# Comparing nanobody variants against UlaG

The target is the L-ascorbate metabolism protein UlaG from Methanococcus maripaludis.

Target sequence: MKIQLVRHATILLTIEDKIILVDPMLSPKGEMSPVLGVKNQNNNPLSELPFEINLDKIDAVLLTHTHRDHFDDFAVKLLPKNTLIICQPEDLNKLTDLGFKNVNPVQNRGKFLGFEFIKTPAKHGTGEIGEKMAPVSGFVIMPSCKKSIYISGDTIWFEELKNVLNEHKPDISVVFSGAAKFSEGDPITMTKEDIYKFCSFLNDGNVIFTHMDSWNHCNLSRNELKEFLEENNLSNRVYVPDNGEIIIL

Starting nanobody, numbered sequentially along the chain: EVQLVESGGGVVQPGRSLRLSCAASGFLLGGEVMHWVRQAPGKGLEWIGNIFLDGTLHYNPSLKSLVTISRDDSTNTLYLQMNSLRAEDTAIYYCARSKSGGTTDPEYFDYWGKGTLVTVSS

Backbone model:
């Protein structure tokens, strides 16, 4: 299994010669306005794409949700309209209204490319902010002959996540971090404290942390996370990739 | 006191552009899901689009090519840019706030402006 971080939460997965593009945010650096009310007011994304993706070679797109840092206007423009899209049910109408012809919502589980896709709960912040940022989802991908992979989506650590990890015991977890935050309220993606809880609870398999250094409202950098993981003796099975980095597991 | 005040309406010729403003007081726009809605004479409410806390935009597909929603935190103002206006775009235009991110149904919006009239006439 090959996992390549493109940028932020945009990932290329290669599983049994199938190529899955997760959460395509394909704009050039600086194309989108910043999240308002936070200290860093640079335009997003904060970095260039590390390479040009051959979108004609993608077997499917997996969308955890459609916020602009996970699915942007460039993705809408550049993706072929017959692309197989696997998404949460709440995104069906938006995607078909944008002209996509092969949109496949997953209520609980579905089978695509010979793999099983299982929708998992995600919580995109506490209280009213979490309600305003909903709906969001995670997914478990289960190939018949290969390791399972969990894609967290935009979530904090919360009680139902324990049930996901206990039920599926994923071999590989891609966890969206960055401790993203608005001007008020709690973080809306995993903090380093959440990551400590995640790694302590799921103490086997490999974990890849993404969703950092690419958007102005993300307060946890890759470097800060690497230091935290070393200080807490968690670095032996954990990956904090740079943009374009390939991980083979 | 929560207040939404729309402005920028008036009479415009077909094919022209118009930018509407919605000034908010009593709360910060950047912390809310904000919507534009219109009502043509003798018709029901038609949802135009919204903007999320993170700046994510959604549009009514029938209007997507004609409108752009934006906001300015420094002035706490929501905008609706309308292009290539047609007579059928004659309506009262409202800004509104919703309690959740998942609804486009105006019945669930908790605060409304008084509206601004746009008349598209030759």
């Amino acid at each position: 299994m090959k996992i390549q971080l493109v940028r932020h939460a945009t990932i290329l997965l290669t599983i049994e010669d199938k190529i899955i593009l997760v959460d395509p945010m394909l704009s050039p650096k600086g194309e989108m306005s910043p999240v308002l009310g936070v200290k860093n007011q640079n335009n997003n994304p904060l970095s260039e794409l590390p390479f040009e993706i051959n979108l004609d070679k993608i077997d499917a797109v997996l969308l955890t949700h459609t916020h602009r840092d996970h699915f942007d206007d460039f993705a809408v423009k550049l993706l072929p309209k017959n692309t197989l899209i696997i998404c949460q049910p709440e995104d069906l109408n938006k995607l078909t209204d944008l002209g996509f012809k092969n949109v496949n919502p997953v209520q609980n589980r579905g089978k695509f490319l010979g793999f099983e896709f299982i929708k998992t709960p995600a919580k995109h912040g506490t209280g009213e902010i979490g309600e305003k940022m909903a709906p969001v989802s995670g997914f478990v991908i289960m190939p018949s002959c290969k390791k399972s992979i969990y894609i967290s989506g935009d979530t904090i650590w919360f009680e139902e996540l324990k049930n996901v990890l206990n039920e599926h015991k994923p071999d590989i977890s891609v966890v969206f971090s960055g401790a993203a935050k608005f001007s008020e309220g709690d973080p809306i993606t995993m903090t380093k404290e959440d990551i400590y809880k995640f790694c302590s609870f799921l103490n086997d398999g490999n974990v890849i942390f993404t969703h950092m250094d690419s958007w102005n409202h993300c307060n946890l950098s890759r470097n800060e996370l690497k230091e935290f993981l070393e200080e807490n003796n968690l670095s032996n099975r954990v990956y904090v990739p740079d943009n374009g980095e390939i991980i083979i597991l | 006191e929560v207040q939404l005040v729309e402005s920028g309406g008036g009479v415009v010729q077909p094919g022209r552009s118009l930018r509407l403003s919605c000034a908010a007081s009593g709360f910060l726009l950047g912390g809310e899901v904000m919507h534009w809605v219109r009502q043509a004479p003798g018709k029901g409410l038609e949802w135009i689009g919204n903007i999320f806390l993170d700046g994510t935009l959604h549009y009514n597909p029938s209007l997507k090519s004609l409108v752009t929603i934006s906001r300015d935190d420094s002035t706490n103002t929501l905008y609706l840019q309308m292009n290539s206006l047609r007579a059928e775009d004659t309506a009262i235009y409202y800004c509104a706030r919703s309690k959740s991110g998942g609804t486009t149904d105006p019945e669930y919006f908790d605060y409304w402006g008084k509206g601004t009239l746009v008349t598209v006439s030759s």

All structures and outcomes here are computed predictions, and none has been checked by experiment.

## Design 1: D54N, T56N and H58V

In the binder's CDR2 loop, D54 rests against target M133 and F182, T56 against target H67, and both hydrogen-bond to target R68. Binder H58 hydrogen-bonds to target K94. Is complex formation favoured or disfavoured by D54N, T56N and H58V?

Strongly disfavoured, according to the prediction, so the starting design remains the baseline. No reliable binding pose emerges. Valine cannot reproduce the histidine's hydrogen bond, but any of the replacements could be responsible.

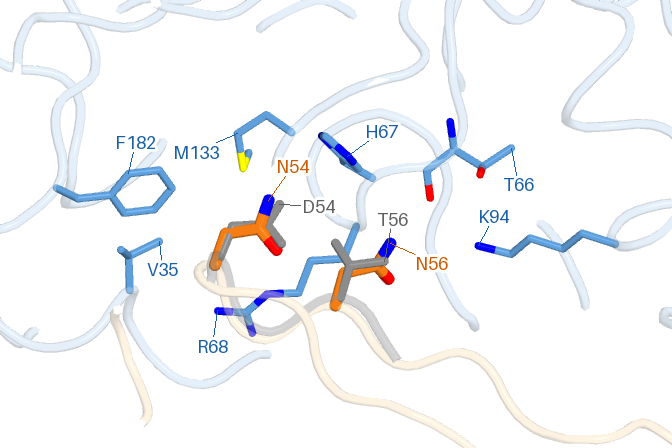
D54N and T56N overlaid on the baseline pose near target H67, R68 and F182, with old side chains gray, new ones orange and target residues blue. Each close-up shows one of several predicted models, with close polar atoms joined by dashes; only those that persist from model to model count as bonds in the text.

## Design 2: L53D

Binder L53, in CDR2, nestles against target K132, M133 and F182. If L53D goes in, is the complex more or less stable?

Much less stable in the prediction, and leucine stays. The nanobody cannot be placed with confidence. Methionine, phenylalanine and the hydrocarbon stem of lysine make a greasy surface, where burying a charge is probably costly.

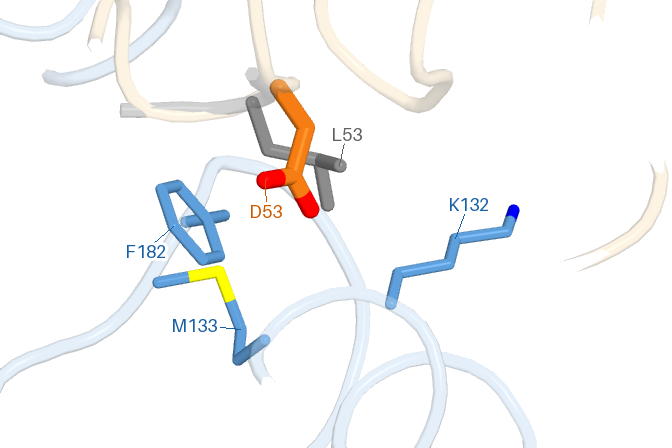
L53D overlaid on the baseline pose beside target K132, M133 and F182.

## Design 3: L53Q, D54P and G101E

Binder L53 and D54 share the target's M133 and F182 patch, while G101 in CDR3 grazes target E131, K132 and A134. Do L53Q, D54P and G101E strengthen or weaken the complex?

They are predicted to weaken it greatly, leaving the pose uncertain and the baseline unchanged. Glutamine adds polarity, proline constrains the loop, and glutamate brings negative charge near target E131. Each could contribute.

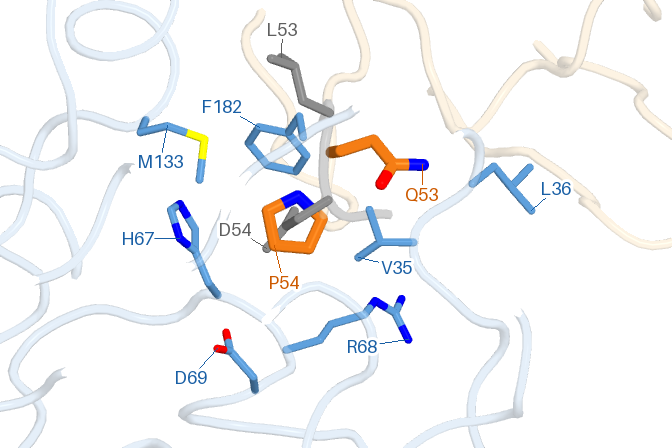
L53Q and D54P with target H67, R68, M133 and F182.

## Design 4: F52G, L53F and H58D

Along the binder's CDR2, F52 leans on target H67, L53 covers the greasy patch, and H58 meets target K94. Should we expect F52G, L53F and H58D to boost binding?

No, expect a steep decline; the baseline stands. There is no dependable pose to inspect, and this design cannot separate the effects of removing one ring, adding another and introducing a charge.

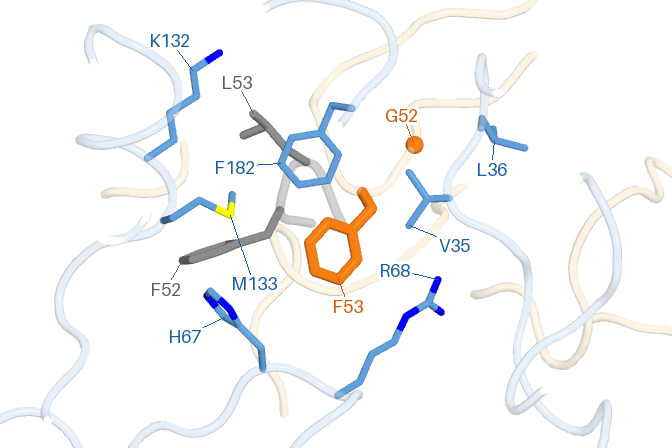
F52G and L53F with target H67, K132, M133 and F182.

## Design 5: G101D

Binder G101 has no side chain and only skims target E131, K132 and A134. What's the verdict on G101D?

Unfavourable, with weaker predicted binding, so glycine stays. The new contacts are too uncertain to describe. Aspartate may repel target E131, or this part of CDR3 may simply need glycine's small size and flexibility.

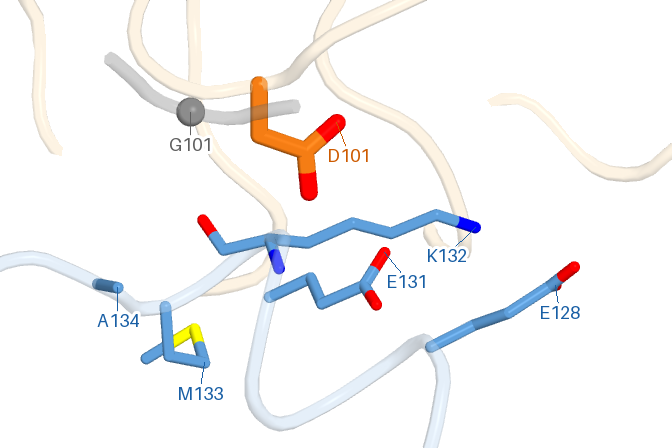
G101D overlaid on the baseline pose near target E131, K132 and A134.

## Design 6: L53F

Binder L53 presents a branched, nonpolar side chain to target K132, M133 and F182. Is complex formation favoured or disfavoured by L53F alone?

Heavily disfavoured in the model, which finds no convincing pose. The baseline keeps leucine. Since both charged aspartate and nonpolar phenylalanine do badly here, the site seems to select for shape as well as hydrophobicity.

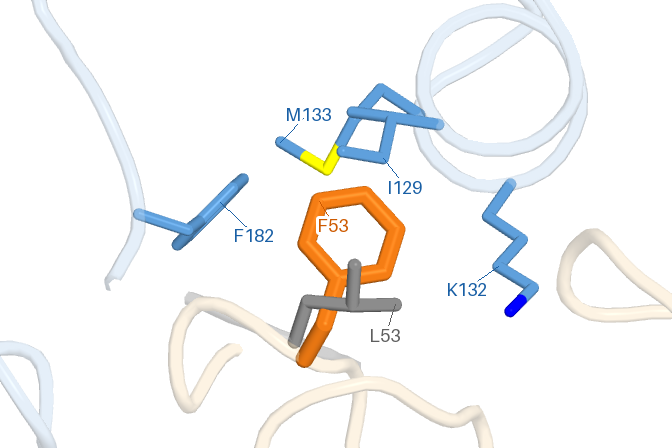
L53F overlaid on the baseline pose among target I129, K132, M133 and F182.

## Design 7: S100K

Binder S100, in CDR3, makes only glancing contact with target E131. With S100K, would the complex be more or less stable?

More stable, as computed, and S100K enters the baseline. The lysine merely brushes target E131 and K132, and binder G31 loses its backbone hydrogen bond to K132, so the contacts do not explain the gain. Longer-range attraction to the acidic E131 is one possibility.

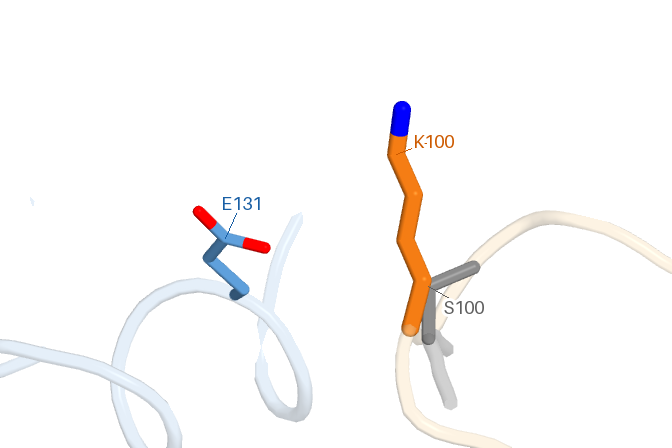
S100K beside target E131.

## Design 8: G31L

In the binder's CDR1, G31 now hardly reaches target K132. Does G31L strengthen or weaken the complex?

It strengthens the modelled complex and is carried forward. L31 restores the backbone hydrogen bond to K132 and lies against target F182 and E184. Elsewhere, binder L53 gains contact with target I129, and binder K99 forms a salt bridge with target E128. Leucine probably helps by covering more of the surface around F182.

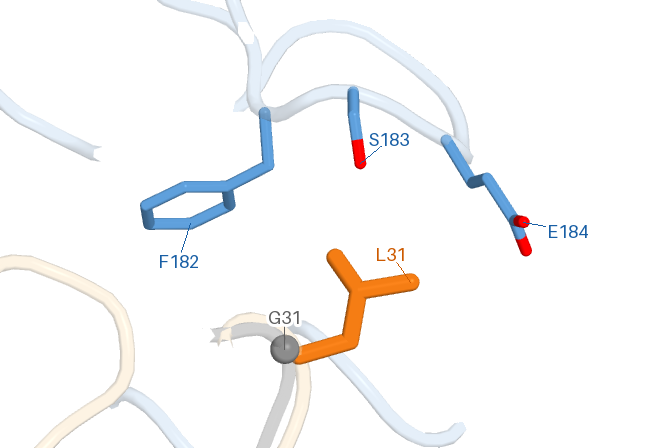
G31L with target F182, S183 and E184.

## Design 9: V33F, T56N and K100T

Binder V33, in CDR1, sits against target K132. Binder T56 touches target H67 and bonds to the backbone of R68, while binder K100 brushes target E131 and K132. Are V33F, T56N and K100T likely to boost binding?

No, a large decline is expected, and none is kept. Without a trustworthy pose, the cause stays open. Phenylalanine may crowd K132, asparagine may fit poorly, and threonine removes a lysine that helped in design 7.

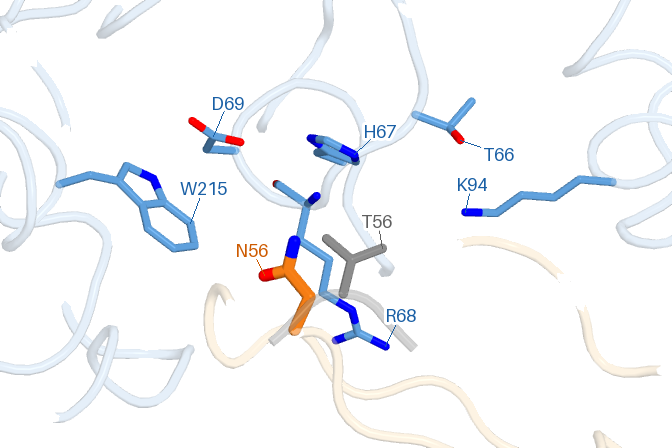
T56N among target T66, H67, R68 and K94.

## Design 10: T56H

Binder T56 is compact, fitting against target H67 while hydrogen-bonding to the target backbone at R68. What's the verdict on T56H?

Very unfavourable: predicted binding is far weaker, and threonine stays. Histidine hydrogen-bonds to target K94 and the backbone of T66, and lies against H67 and R68. However, the bond to R68's backbone disappears, binder D54 loses target M133, and binder K99 loses its salt bridge. The larger ring may shift CDR2, so new contacts need not mean a better fit.

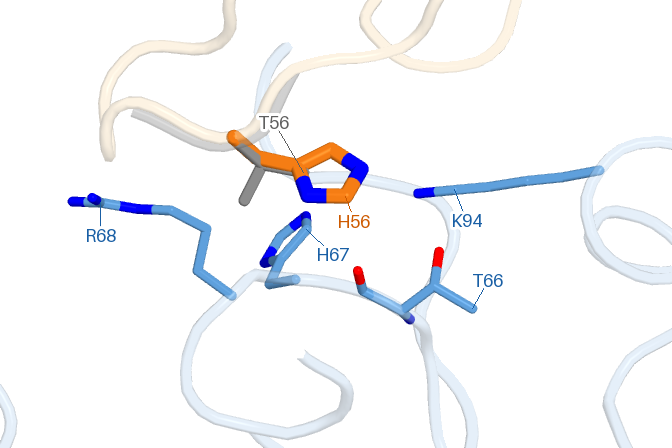
T56H with target T66, H67, R68 and K94.

## Design 11: F52H, D54E and G55D

Binder F52 and D54 both contact target H67. D54 also touches target M133 and F182 and makes a backbone hydrogen bond to target R68, which binder G55 grazes. Is complex formation favoured or disfavoured by F52H, D54E and G55D?

The prediction is that it is sharply disfavoured, with no settled pose, so the baseline holds. D54 already lies near the negative target D69. A longer acid with another next door may add repulsion, though no replacement is tested alone.

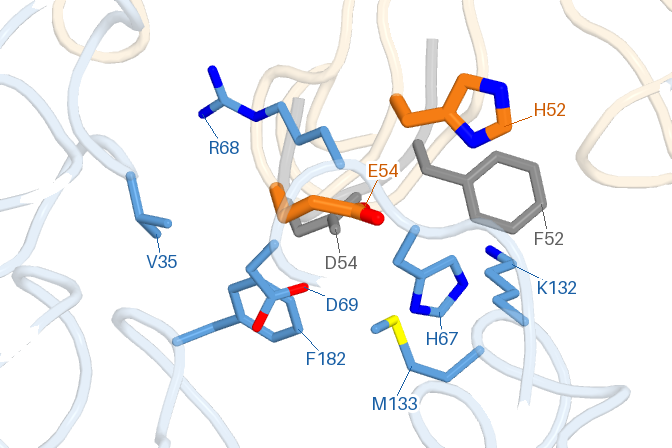
F52H and D54E near target H67, R68, D69 and M133.

## Design 12: H58D

Binder H58 rests on K94, in a target helix, and hydrogen-bonds to it. If H58D goes in by itself, is the complex more or less stable?

It is predicted to be more stable, and this design becomes the baseline. Aspartate forms a salt bridge with K94, and its negative charge probably suits lysine better than a mostly neutral histidine does. The gain comes despite losing the bridge between binder K99 and target E128. H58D also appears in design 4, showing how a useful replacement can be masked by its companions.

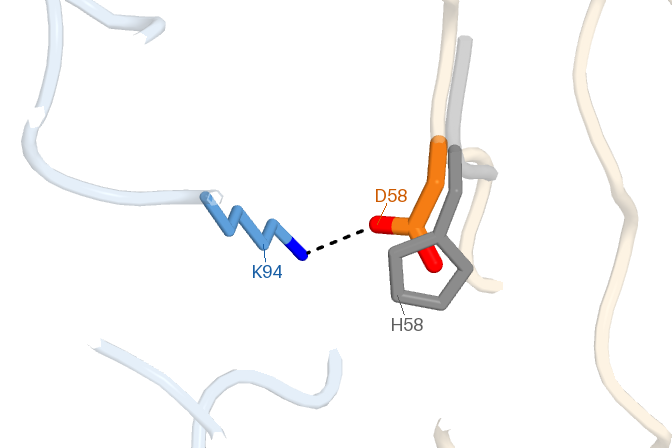
H58D beside target K94.

## Design 13: T56N

Binder T56 still touches target H67 and bonds to the backbone of target R68. Does T56N alone strengthen or weaken the complex?

It weakens the computed complex severely and is dropped. Asparagine keeps those same interactions, while binder F52 loses contact with H67, so the contacts hardly account for the size of the decline. Together with T56H, this suggests that threonine's compact, branched shape matters.

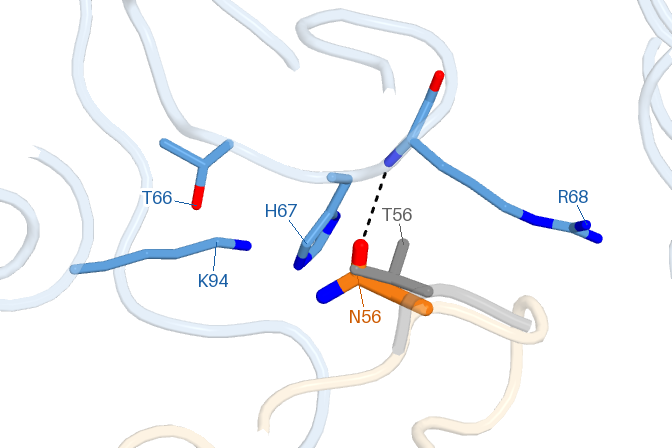
T56N with target T66, H67, R68 and K94.

## Design 14: G101L

In the current baseline, binder G101 makes a backbone-to-backbone hydrogen bond with target E131. Should we expect a boost from G101L?

No, expect a decline, and glycine is retained. Leucine presses against target E131 and K132, but the backbone bond is gone. Binder V33 also loses target K132, and binder F52 loses target H67. With both aspartate and leucine doing worse, the likely lesson is that a side chain here obstructs the loop's close approach.

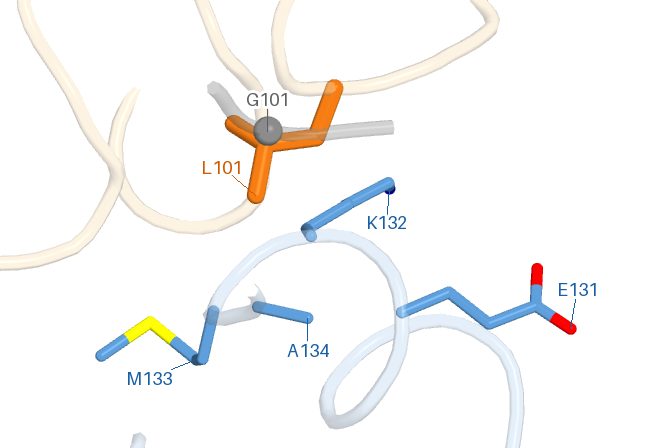
G101L with target E131, K132, M133 and A134.

## Design 15: V33I, F52L and L57I

Binder V33 contacts target K132, binder F52 leans on target H67, and binder L57 in CDR2 just reaches target K94. What's the verdict on V33I, F52L and L57I?

Favourable: predicted binding improves, and all three join the baseline. I33 stays against K132, L52 only skims H67, and I57 has no consistent target contact. These contacts do not explain the gain, and no single replacement can take the credit. Close contact between position 52 and H67 does appear dispensable in this combination.

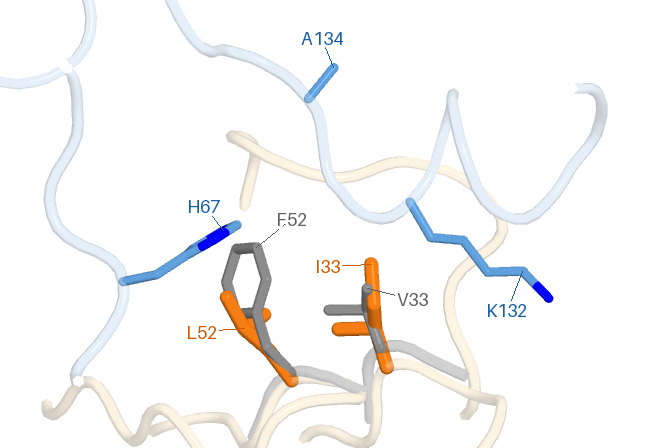
V33I and F52L with target H67, K132 and A134.

## Design 16: I33Q, D54Y and G102W

Binder I33 lies against target K132, and binder D54 sits among target H67, R68, M133 and F182. In CDR3, G102 lightly touches target A134 and P135. Is complex formation favoured or disfavoured by I33Q, D54Y and G102W?

Strongly disfavoured in the prediction, so the baseline is unchanged. No credible pose results. The large aromatic rings may not fit, or glutamine may suit the stem of K132 poorly, but these effects cannot be separated.

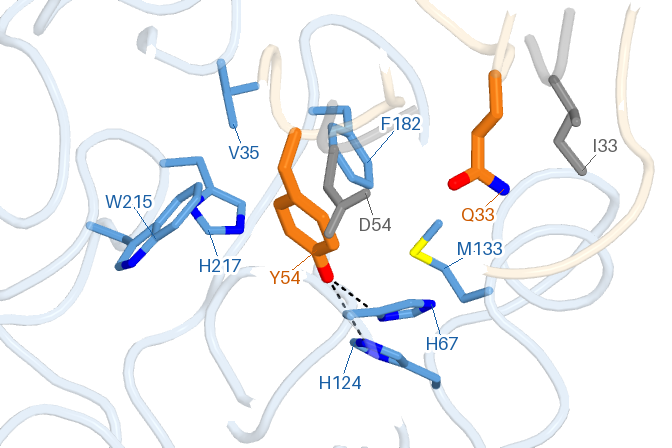
I33Q and D54Y with target H67, M133, F182 and W215.

## The resulting nanobody

Design 15 ranks best overall, with far better predicted binding than the start and a confidently modelled interface. It carries G31L, V33I, F52L, L57I, H58D and S100K.

Final sequence: EVQLVESGGGVVQPGRSLRLSCAASGFLLGLEIMHWVRQAPGKGLEWIGNILLDGTIDYNPSLKSLVTISRDDSTNTLYLQMNSLRAEDTAIYYCARSKKGGTTDPEYFDYWGKGTLVTVSS

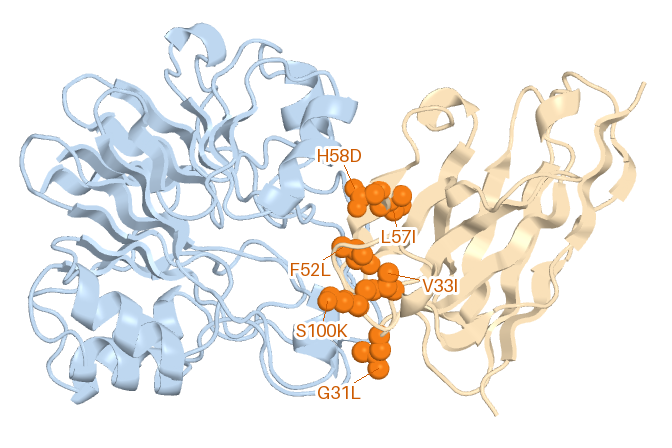
The whole final complex, with the target pale blue, the binder pale orange and side chains that differ from the start as orange spheres.

## What UlaG wants from a binder

The predictions favour aliphatic side chains around target I129, K132, M133 and F182. Binder L53 contacts all of these, with L31 reaching target E184 and I33 resting on K132. That lysine also receives a backbone hydrogen bond from L31 and a salt bridge from binder E32, a position never varied.

Beside target H67 and R68, they favour threonine at binder position 56. Binder D54 spans this loop and the greasy patch despite the nearby negative charge of target D69. Every design replacing it does much worse, though always with other replacements present. Charge appears useful as an aspartate at binder position 58, facing target K94, and a lysine at 100, near target E131. Glycine is preferred at 101, where the backbones meet.

The predictions argue against aspartate or phenylalanine at binder position 53, histidine or asparagine at 56, and added side chains at 101. At these positions, a compact fit seems to count for more than extra contacts.